# Antibody contacts on a fish S100-type protein

A glutamate on one target helix is ringed by antibody side chains: aromatic rings, an asparagine and an arginine. Around it lie further acidic residues and a hydrophobic patch. The target is an S100/CaBP-9k-type calcium binding subdomain protein from ray-finned fish (Actinopterygii), and the binder is an antibody Fv.

Target sequence: MASPGRTELENAIVMLVTEFHDAAKTNTATMQSNEFKSLVSKQLSTLVKESDDQKIVAELMTKMKVKDQENITFGEFWVLVQLLATQVYSEKTEDCKCKLL

Starting design: VH: QVQLVQSGAEVKKPGASVKVSCKAFGYDFAFSRIHWVRQAPGQGLEWVGWINTLFLRTRYAQKFQGRVTMTRDTSISTAYMELSRLRSDDTAVYYCARAPFERPDAMDSWGQGTMVTVSS VL: DIQMTQSPSSVSASVGDRVTIACQASQYISSYLNWYQQRPGKAPQLLIYKASSLQSGVPSRFSGSGSGTDFTLTINSLQPEDFATYYCQQGRSRPRTFGGGTKLEIK

Structure prediction before any mutation:
Amino acid sequence: MASPGRTELENAIVMLVTEFHDAAKTNTATMQSNEFKSLVSKQLSTLVKESDDQKIVAELMTKMKVKDQENITFGEFWVLVQLLATQVYSEKTEDCKCKLL
Amino acid sequence: QVQLVQSGAEVKKPGASVKVSCKAFGYDFAFSRIHWVRQAPGQGLEWVGWINTLFLRTRYAQKFQGRVTMTRDTSISTAYMELSRLRSDDTAVYYCARAPFERPDAMDSWGQGTMVTVSS
Amino acid sequence: DIQMTQSPSSVSASVGDRVTIACQASQYISSYLNWYQQRPGKAPQLLIYKASSLQSGVPSRFSGSGSGTDFTLTINSLQPEDFATYYCQQGRSRPRTFGGGTKLEIK
């Protein structure tokens, strides 16, 4: 069977999981806080500016409601993804002069 | 409780620049927009622009494009607005106002205002 | 730009009266309409967001209604502290724009 082509949206979902898994070098199921900081600074640097700032990282973890900084779960990371995507959507929508019906 | 505290009044000559600060307390500073709104004496409210403190992204009203710069320093929870090439019709009270990410258009906390007077 | 037109520009009323302030957008803004109160010498304060949602800490005598282009702010049983200027503001698109204000004065 030829490799099934995933759609771009399907690839985006897979990539989110892959990036989390690749960052979680110490434990395959969860990230440590230093791994999370590295992920943000290397993979989200165009969205989260000055991501090396300890206060920004701490505020991100607070907003994600991280329960254990040594065991950040994919579910907690997903909260960050949702927050970022919602803000990108809001900015694009405000810039669009689309007709609403 | 959310509080925004602005820098003090400024008197400037035409052609100068002014930089107004807005220090935030009582919330996660990175998770908001800071709007800047001005009010000339006896006049209504005029939107200058906003900064998204997380993305460091800005949007300005067209009339201020090229003359205004909005920045922030998350380490001290402070936003700034700098307006250059000042004219007498820039004389106004300048407010900073927070909008939470959940309602990025609704300015639910305002600073006390900073009077900027531009006179020859 | 979306122009916001408020009416009336001023109104005189007595304590206990009901007052209604209108705001009209030049383009469809759905329910992205906010109301602010500004007392003399003070910063504006948010009263109503999303056309009809009451901001925390705002008395229930304030209410908002409308959608699309036509909106109203209603103050039931006017109190002495309600004598102020009221502004509507659209949040649909940039630039954010405000109405010209309605000054509510004691009769």
């Amino acid at each position: 069977m030829a490799s099934p082509g995933r759609t771009e949206l399907e690839n985006a979902i897979v990539m989110l999981v892959t990036e989390f898994h690749d960052a979680a070098k110490t434990n395959t199921a969860t990230m440590q806080s230093n791994e999370f900081k590295s992920l943000v600074s290397k993979q989200l640097s165009t969205l989260v500016k000055e991501s090396d700032d300890q206060k920004i990282v701490a505020e991100l973890m607070t907003k994600m409601k991280v329960k254990d900084q040594e065991n950040i779960t994919f579910g907690e990371f997903w909260v960050l993804v949702q927050l970022l995507a919602t803000q990108v959507y809001s900015e694009k929508t405000e810039d669009c002069k689309c007709k609403l019906l | 409780q959310v509080q925004l505290v602005q820098s003090g009044a400024e008197v400037k000559k035409p052609g100068a620049s002014v930089k107004v600060s807005c220090k935030a307390f009582g919330y996660d500073f990175a998770f908001s927009r800071i709007h800047w709104v001005r009010q000339a004496p006896g006049q209504g409210l005029e939107w200058v622009g906003w900064i998204n403190t997380l993305f460091l992204r800005t949007r300005y009203a067209q009339k201020f494009q090229g003359r205004v710069t909005m920045t922030r320093d998350t380490s001290i929870s402070t936003a700034y607005m700098e307006l250059s090439r000042l004219r007498s019709d820039d004389t106004a009270v300048y407010y900073c106002a927070r909008a939470p990410f959940e309602r990025p258009d609704a300015m639910d906390s305002w600073g006390q205002g900073t009077m900027v007077t531009v006179s020859s | 730009d979306i122009q916001m037109t408020q009416s009336p520009s001023s109104v005189s009323a007595s304590v206990g009266d009901r007052v209604t302030i209108a705001c009209q957008a030049s383009q469809y803004i759905s329910s992205y309409l906010n109301w602010y109160q500004q007392r003399p010498g003070k910063a504006p304060q948010l009263l109503i967001y999303k056309a009809s949602s009451l901001q925390s800490g705002v008395p229930s005598r304030f209410s908002g209604s409308g959608s699309g282009t036509d909106f109203t702010l209603t103050i039931n049983s006017l109190q002495p502290e309600d004598f102020a200027t009221y502004y509507c503001q659209q949040g649909r698109s940039r630039p954010r724009t405000f109405g010209g204000g309605t000054k509510l004065e004691i009769k």

Numbering runs sequentially along each chain, making that glutamate target E91. All structures and outcomes here come from comparing computed models, and none is measured. Each design modifies the working design, the best one so far.

## CDR-H1 and the helix bearing target E59

In the model, does heavy-chain A30L tighten or loosen the complex?

Result: It tightens the modelled complex and is carried forward. Alanine offers a backbone hydrogen bond to target E59, whereas leucine rests against target I56 and E59. The longer side chain probably covers this surface better, though contacts elsewhere also shift.

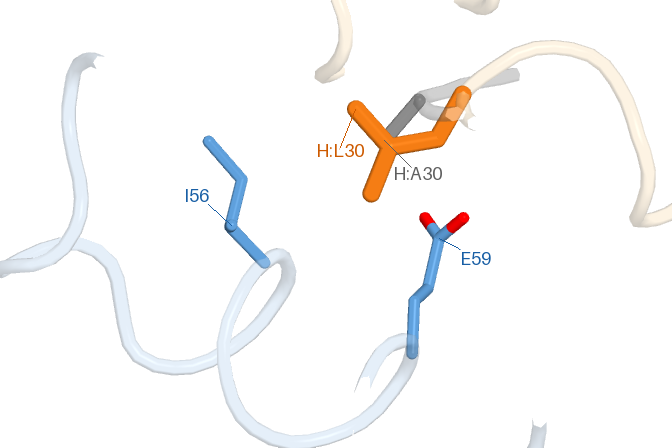
Heavy-chain A30L beside target I56 and E59, with the old side chain gray, the new one orange and target residues blue. Dashes in these pictures mark polar contacts in a single prediction; a bond that most other predictions lack is treated as absent in the text.

Where does heavy-chain Y27K/F31Y stand relative to the working design?

Result: Behind it in predicted binding. Heavy-chain F31 lies against target E59, L60, K63 and L83. Tyrosine hydrogen-bonds to the E59 backbone but gives up L60, so its hydroxyl may suit this partly nonpolar spot poorly. Heavy-chain position 27 has no stable contact either way, yet could share the blame.

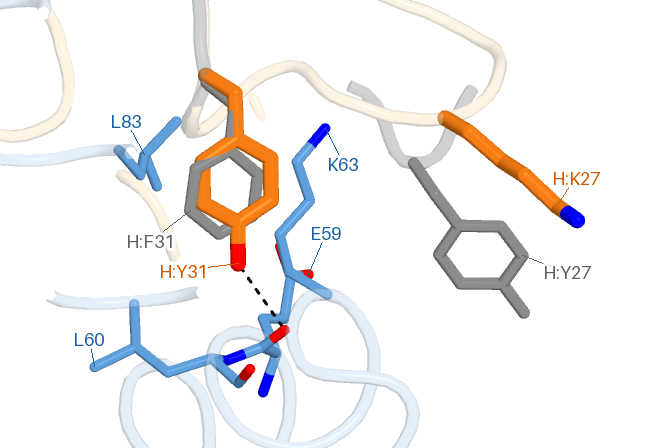
Heavy-chain Y27K/F31Y with target E59, L60, K63 and L83.

## Around CDR-H2 and the acidic helix

After heavy-chain R57K/P104Q, does the antibody bind more or less avidly?

Result: Far less avidly, the model suggests, and it finds no reliable placement. Beforehand, heavy-chain R57 forms a salt bridge with target E91, while heavy-chain P104 grazes target S90 and E94. Lysine's shorter reach or the loss of proline's rigidity could be responsible.

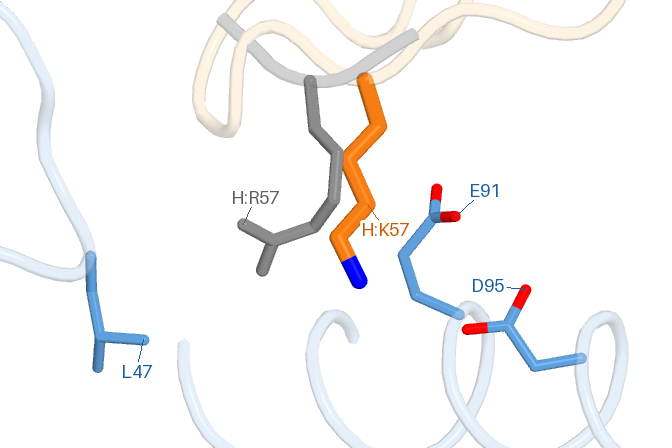
Heavy-chain R57K with target L47, E91 and D95.

How would heavy-chain L54D/R59K change the interaction?

Result: It is predicted to weaken it greatly, leaving the binding geometry uncertain. Heavy-chain L54 normally sits against target V48, and heavy-chain R59 pairs with target D95. A charge in a hydrophobic contact is plausibly costly, but the changes are not separated.

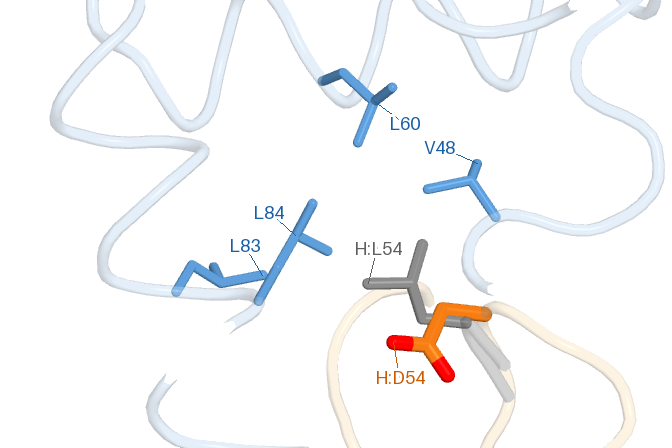
Heavy-chain L54D, laid onto the earlier design's pose, with target V48, L60, L83 and L84.

Does heavy-chain R33F/R57T make the modelled complex tighter or looser?

Result: Looser, as computed. Heavy-chain R33 hydrogen-bonds to target S90 and forms a salt bridge with E94; phenylalanine instead leans on target Q87. Heavy-chain T57 replaces the salt bridge to target E91 with a hydrogen bond. Removing both positive charges may suit this acidic helix poorly.

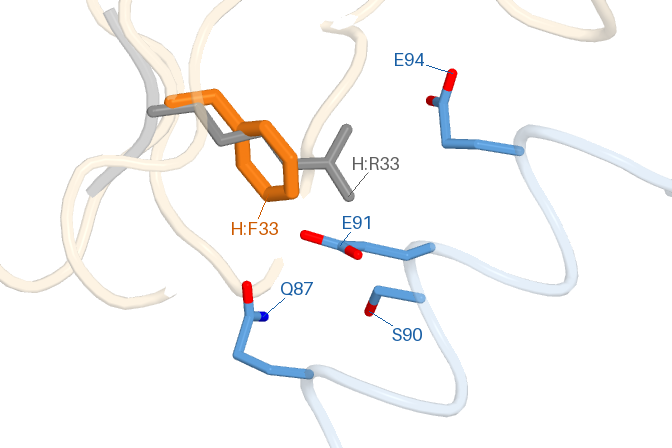
Heavy-chain R33F with target Q87, S90, E91 and E94.

## CDR-L1 and the target's tail

How does light-chain Y28G rank against the working design?

Result: About level in predicted binding, and it is not kept. Tyrosine rests on target L100, while glycine only brushes L100 and L101. The ring's contact therefore seems dispensable.

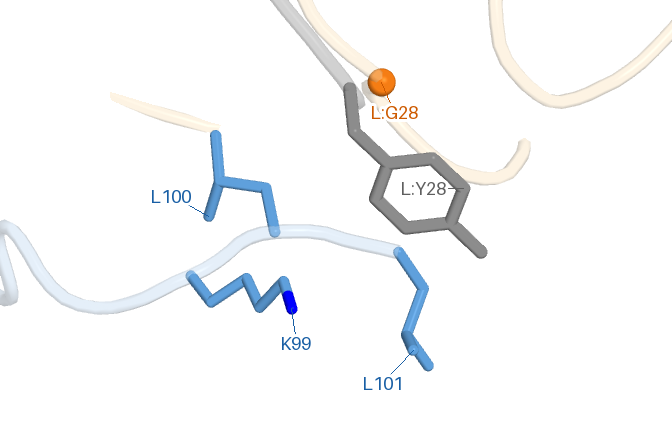
Light-chain Y28G with target K99, L100 and L101.

With light-chain Y28W, is binding more or less avid?

Result: Apparently neither; predicted binding looks unchanged, and tyrosine stays. The larger ring finds no lasting contact, and light-chain R92 loses its hydrogen bonds to the backbone of target T93 and C98. This edge appears to contribute little.

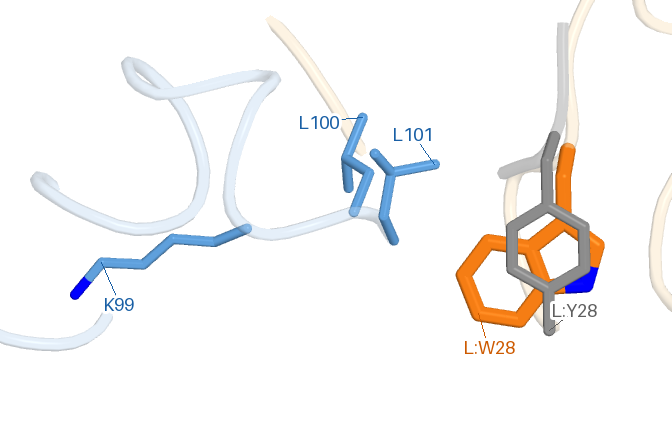
Light-chain Y28W with target K99, L100 and L101.

## Heavy-chain loops across the target helices

What would heavy-chain Y27H/R59N do to the interaction?

Result: It would weaken it, by prediction. Heavy-chain position 27 still has no regular partner. Heavy-chain N59, shorter than arginine and neutral, loses the salt bridge to target D95 and merely skims E94. That is a likely cause, although heavy-chain F101 also loses contacts and neither change is tested alone.

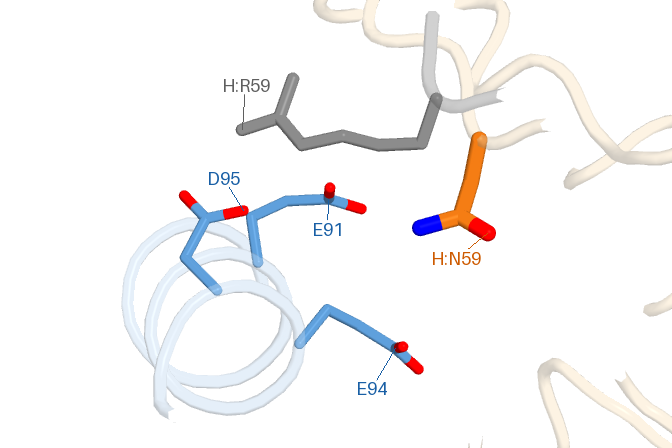
Heavy-chain R59N with target E91, E94 and D95.

In the model, does heavy-chain F55I tighten or loosen the complex?

Result: It loosens the modelled complex greatly. Phenylalanine nestles among target L47, L84, Q87, V88 and E91, while isoleucine reaches only L47 and Q87. Both are hydrophobic, so the patch seems to need the ring's breadth and shape.

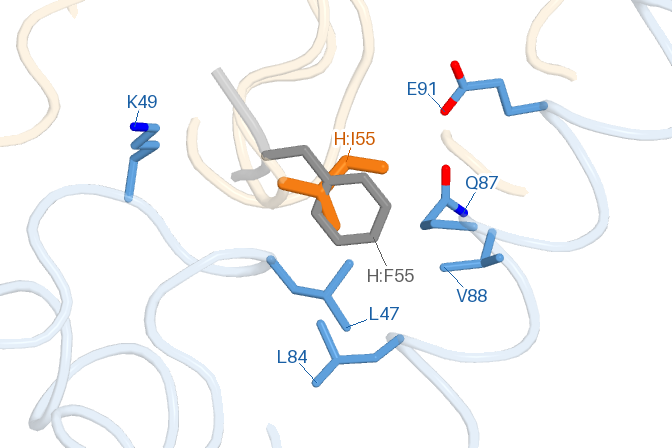
Heavy-chain F55I with target L47, K49, L84, Q87, V88 and E91.

Where does heavy-chain F101Y stand against the working design?

Result: Far behind in predicted binding. The ring still meets target L83 and Q87 and adds T86, but the backbone hydrogen bond to Q87 disappears. Heavy-chain F55 also loses target L84. Accommodating the hydroxyl may disturb the neighboring loops' fit.

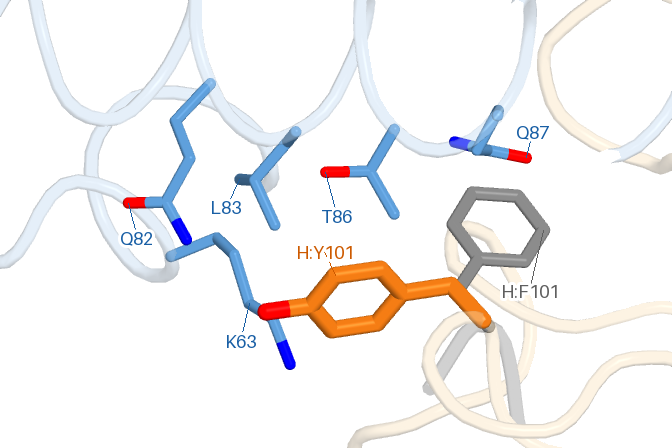
Heavy-chain F101Y with target K63, Q82, L83, T86 and Q87.

After heavy-chain D105H, does the antibody bind more or less avidly?

Result: More avidly, the prediction suggests, and the change joins the working design. Aspartate has no persistent contact, and histidine only grazes target S90 and E94, so direct contacts explain little. Removing a negative charge near the acidic helix may ease repulsion.

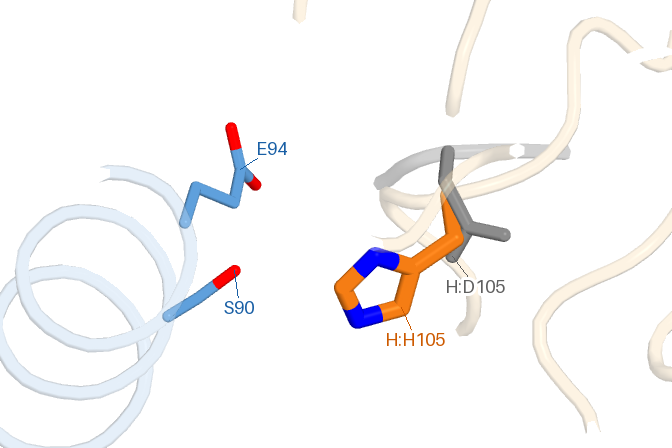
Heavy-chain D105H with target S90 and E94.

How would heavy-chain L30V alter the interaction?

Result: It is expected to weaken it. Both side chains touch target E59, but with valine, nearby heavy-chain D28 loses its salt bridge to target K63. The shorter, beta-branched residue may seat CDR-H1 less well.

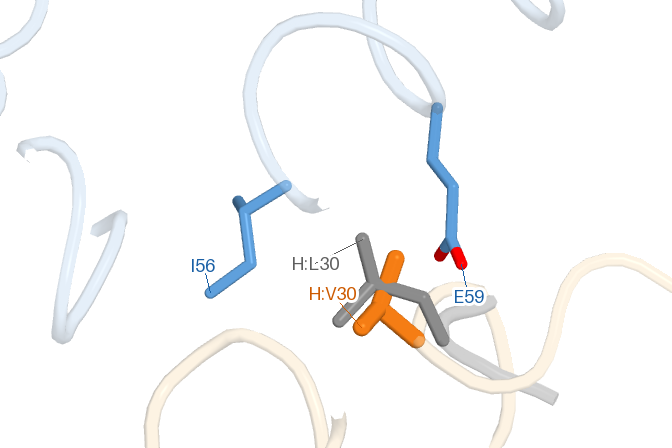
Heavy-chain L30V with target I56 and E59.

Does heavy-chain N52H tighten or loosen the computed complex?

Result: It loosens it severely in the model, with no dependable arrangement remaining. Asparagine hydrogen-bonds to target E91. A bulkier histidine may not fit those close quarters, though there are no trustworthy new contacts to confirm this.

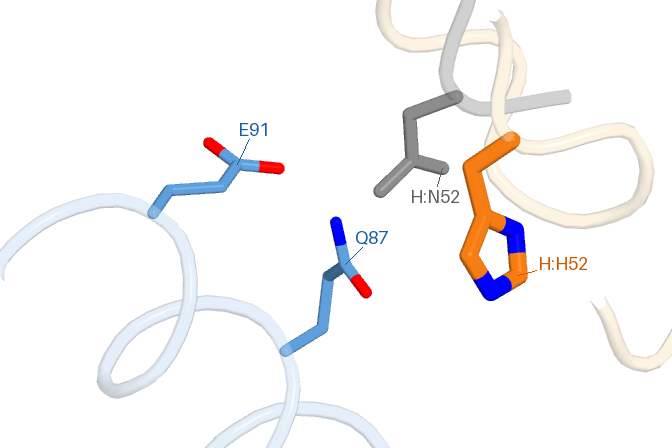
Heavy-chain N52H with target Q87 and E91.

How does heavy-chain R33S/L54H compare with the working design?

Result: It falls far behind in predicted binding, and the antibody cannot be placed reliably. The changes remove both the arginine that engages target S90 and E94 and the leucine against target V48. Either loss could matter.

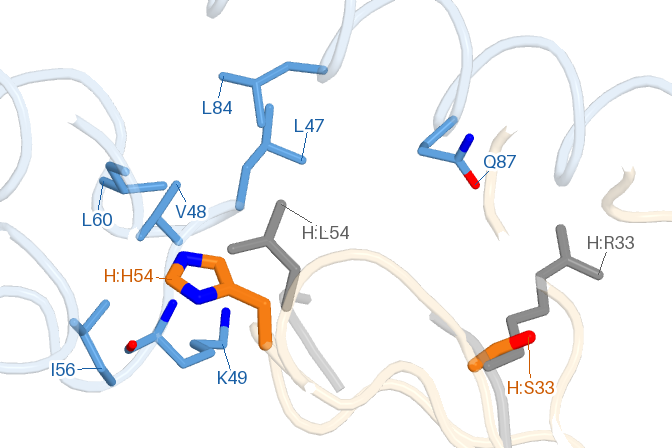
Heavy-chain R33S/L54H, laid onto the earlier design's pose, with target residues including V48, L84 and Q87.

## CDR-H2 and CDR-L3 near target E94 and D95

With heavy-chain R57T and light-chain R94N together, is binding more or less avid?

Result: More avid, it seems from the model, and both changes are carried forward. Heavy-chain T57 hydrogen-bonds to target E91, while heavy-chain R59 takes over the salt bridge. Light-chain N94 trades a salt bridge with target D95 for a hydrogen bond and pairs backbone to backbone with target E94. Compact polar residues may fit more closely here. Neither change earns sole credit, and R57T also appeared in the lower-ranked R33F/R57T design.

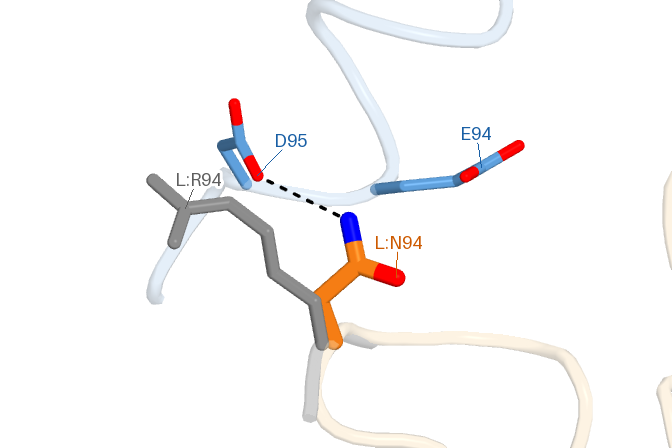
Light-chain R94N with target E94 and D95.

What would heavy-chain T53P with light-chain N94S do to the interaction?

Result: It would weaken it, as modelled. Serine keeps the backbone pairing with target E94, but its other hydrogen bond moves from target D95 to E94. Heavy-chain position 53 has no stable contact before or after, though proline could strain CDR-H2. Either effect may contribute.

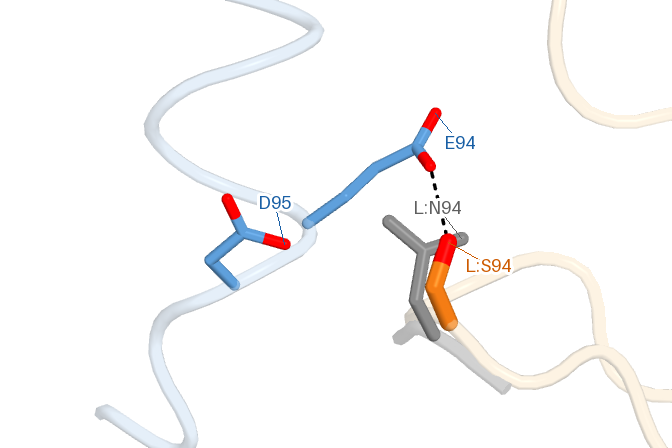
Light-chain N94S with target E94 and D95.

## CDR-H1 and CDR-H3 near target K63

In the model, does heavy-chain F31Q/F101S tighten or loosen the complex?

Result: It loosens the predicted complex greatly. Both rings touch target L83, and together they also cover E59, L60, K63 and Q87. Glutamine scarcely reaches E59 and K63, and serine holds no lasting contact. These polar replacements probably leave the hydrophobic surface uncovered.

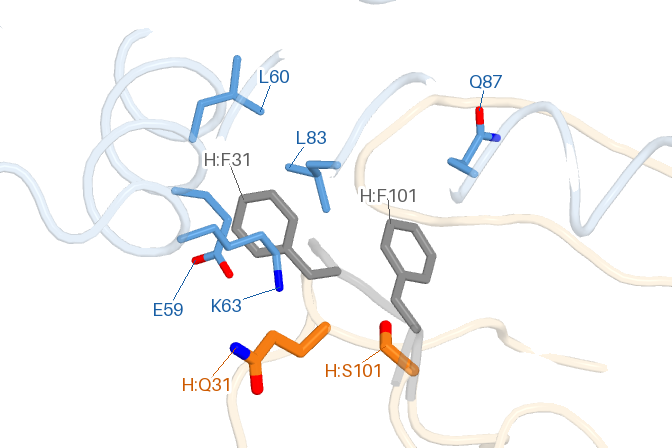
Heavy-chain F31Q/F101S with target E59, L60, K63, L83 and Q87.

Where does heavy-chain D28S stand relative to the working design?

Result: About level in computed binding, so aspartate stays. The salt bridge to target K63 gives way to a hydrogen bond with target E59, and heavy-chain T74 gains a backbone hydrogen bond to target K55. The exchanges may offset each other.

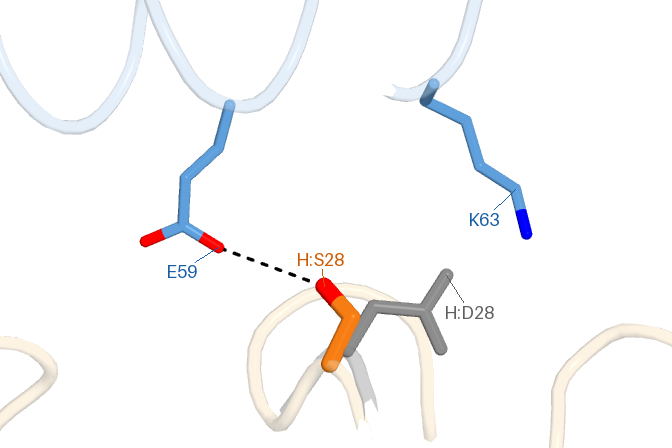
Heavy-chain D28S with target E59 and K63.

## The whole interface

The best design overall carries heavy-chain A30L/R57T/D105H and light-chain R94N. Its predicted binding is far better than the start's, and its interface is modelled with confidence.

Final design: VH: QVQLVQSGAEVKKPGASVKVSCKAFGYDFLFSRIHWVRQAPGQGLEWVGWINTLFLTTRYAQKFQGRVTMTRDTSISTAYMELSRLRSDDTAVYYCARAPFERPHAMDSWGQGTMVTVSS VL: DIQMTQSPSSVSASVGDRVTIACQASQYISSYLNWYQQRPGKAPQLLIYKASSLQSGVPSRFSGSGSGTDFTLTINSLQPEDFATYYCQQGRSNPRTFGGGTKLEIK

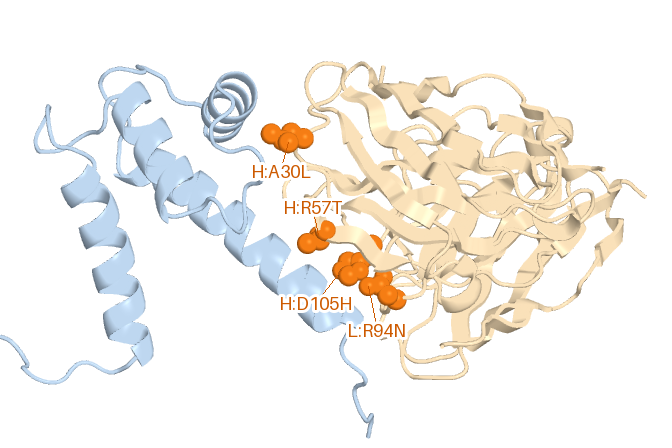
The final complex, with the target pale blue, the binder pale orange and side chains that differ from the start as orange spheres.

The predictions favor phenylalanine at heavy-chain 31, 55 and 101, covering target L47, L60, L83, L84 and V88. The evidence is clearest at 55 and 101, which are changed singly. At heavy-chain 30, leucine outranks alanine and valine.

Along target E91, E94 and D95, they favor a mixture of positive charges and compact hydrogen-bonding residues: heavy-chain R33, R59, N52 and T57, with light-chain N94 and the untested R96. Histidine is preferred to aspartate at heavy-chain 105, while position 28 of either antibody chain tolerates the changes tried.

The models argue against isoleucine at heavy-chain 55, a hydroxyl on the heavy-chain 101 ring and histidine at heavy-chain 52. From paired changes only, they also discourage replacing heavy-chain R33 or R59, or putting polar residues in place of heavy-chain F31 or L54.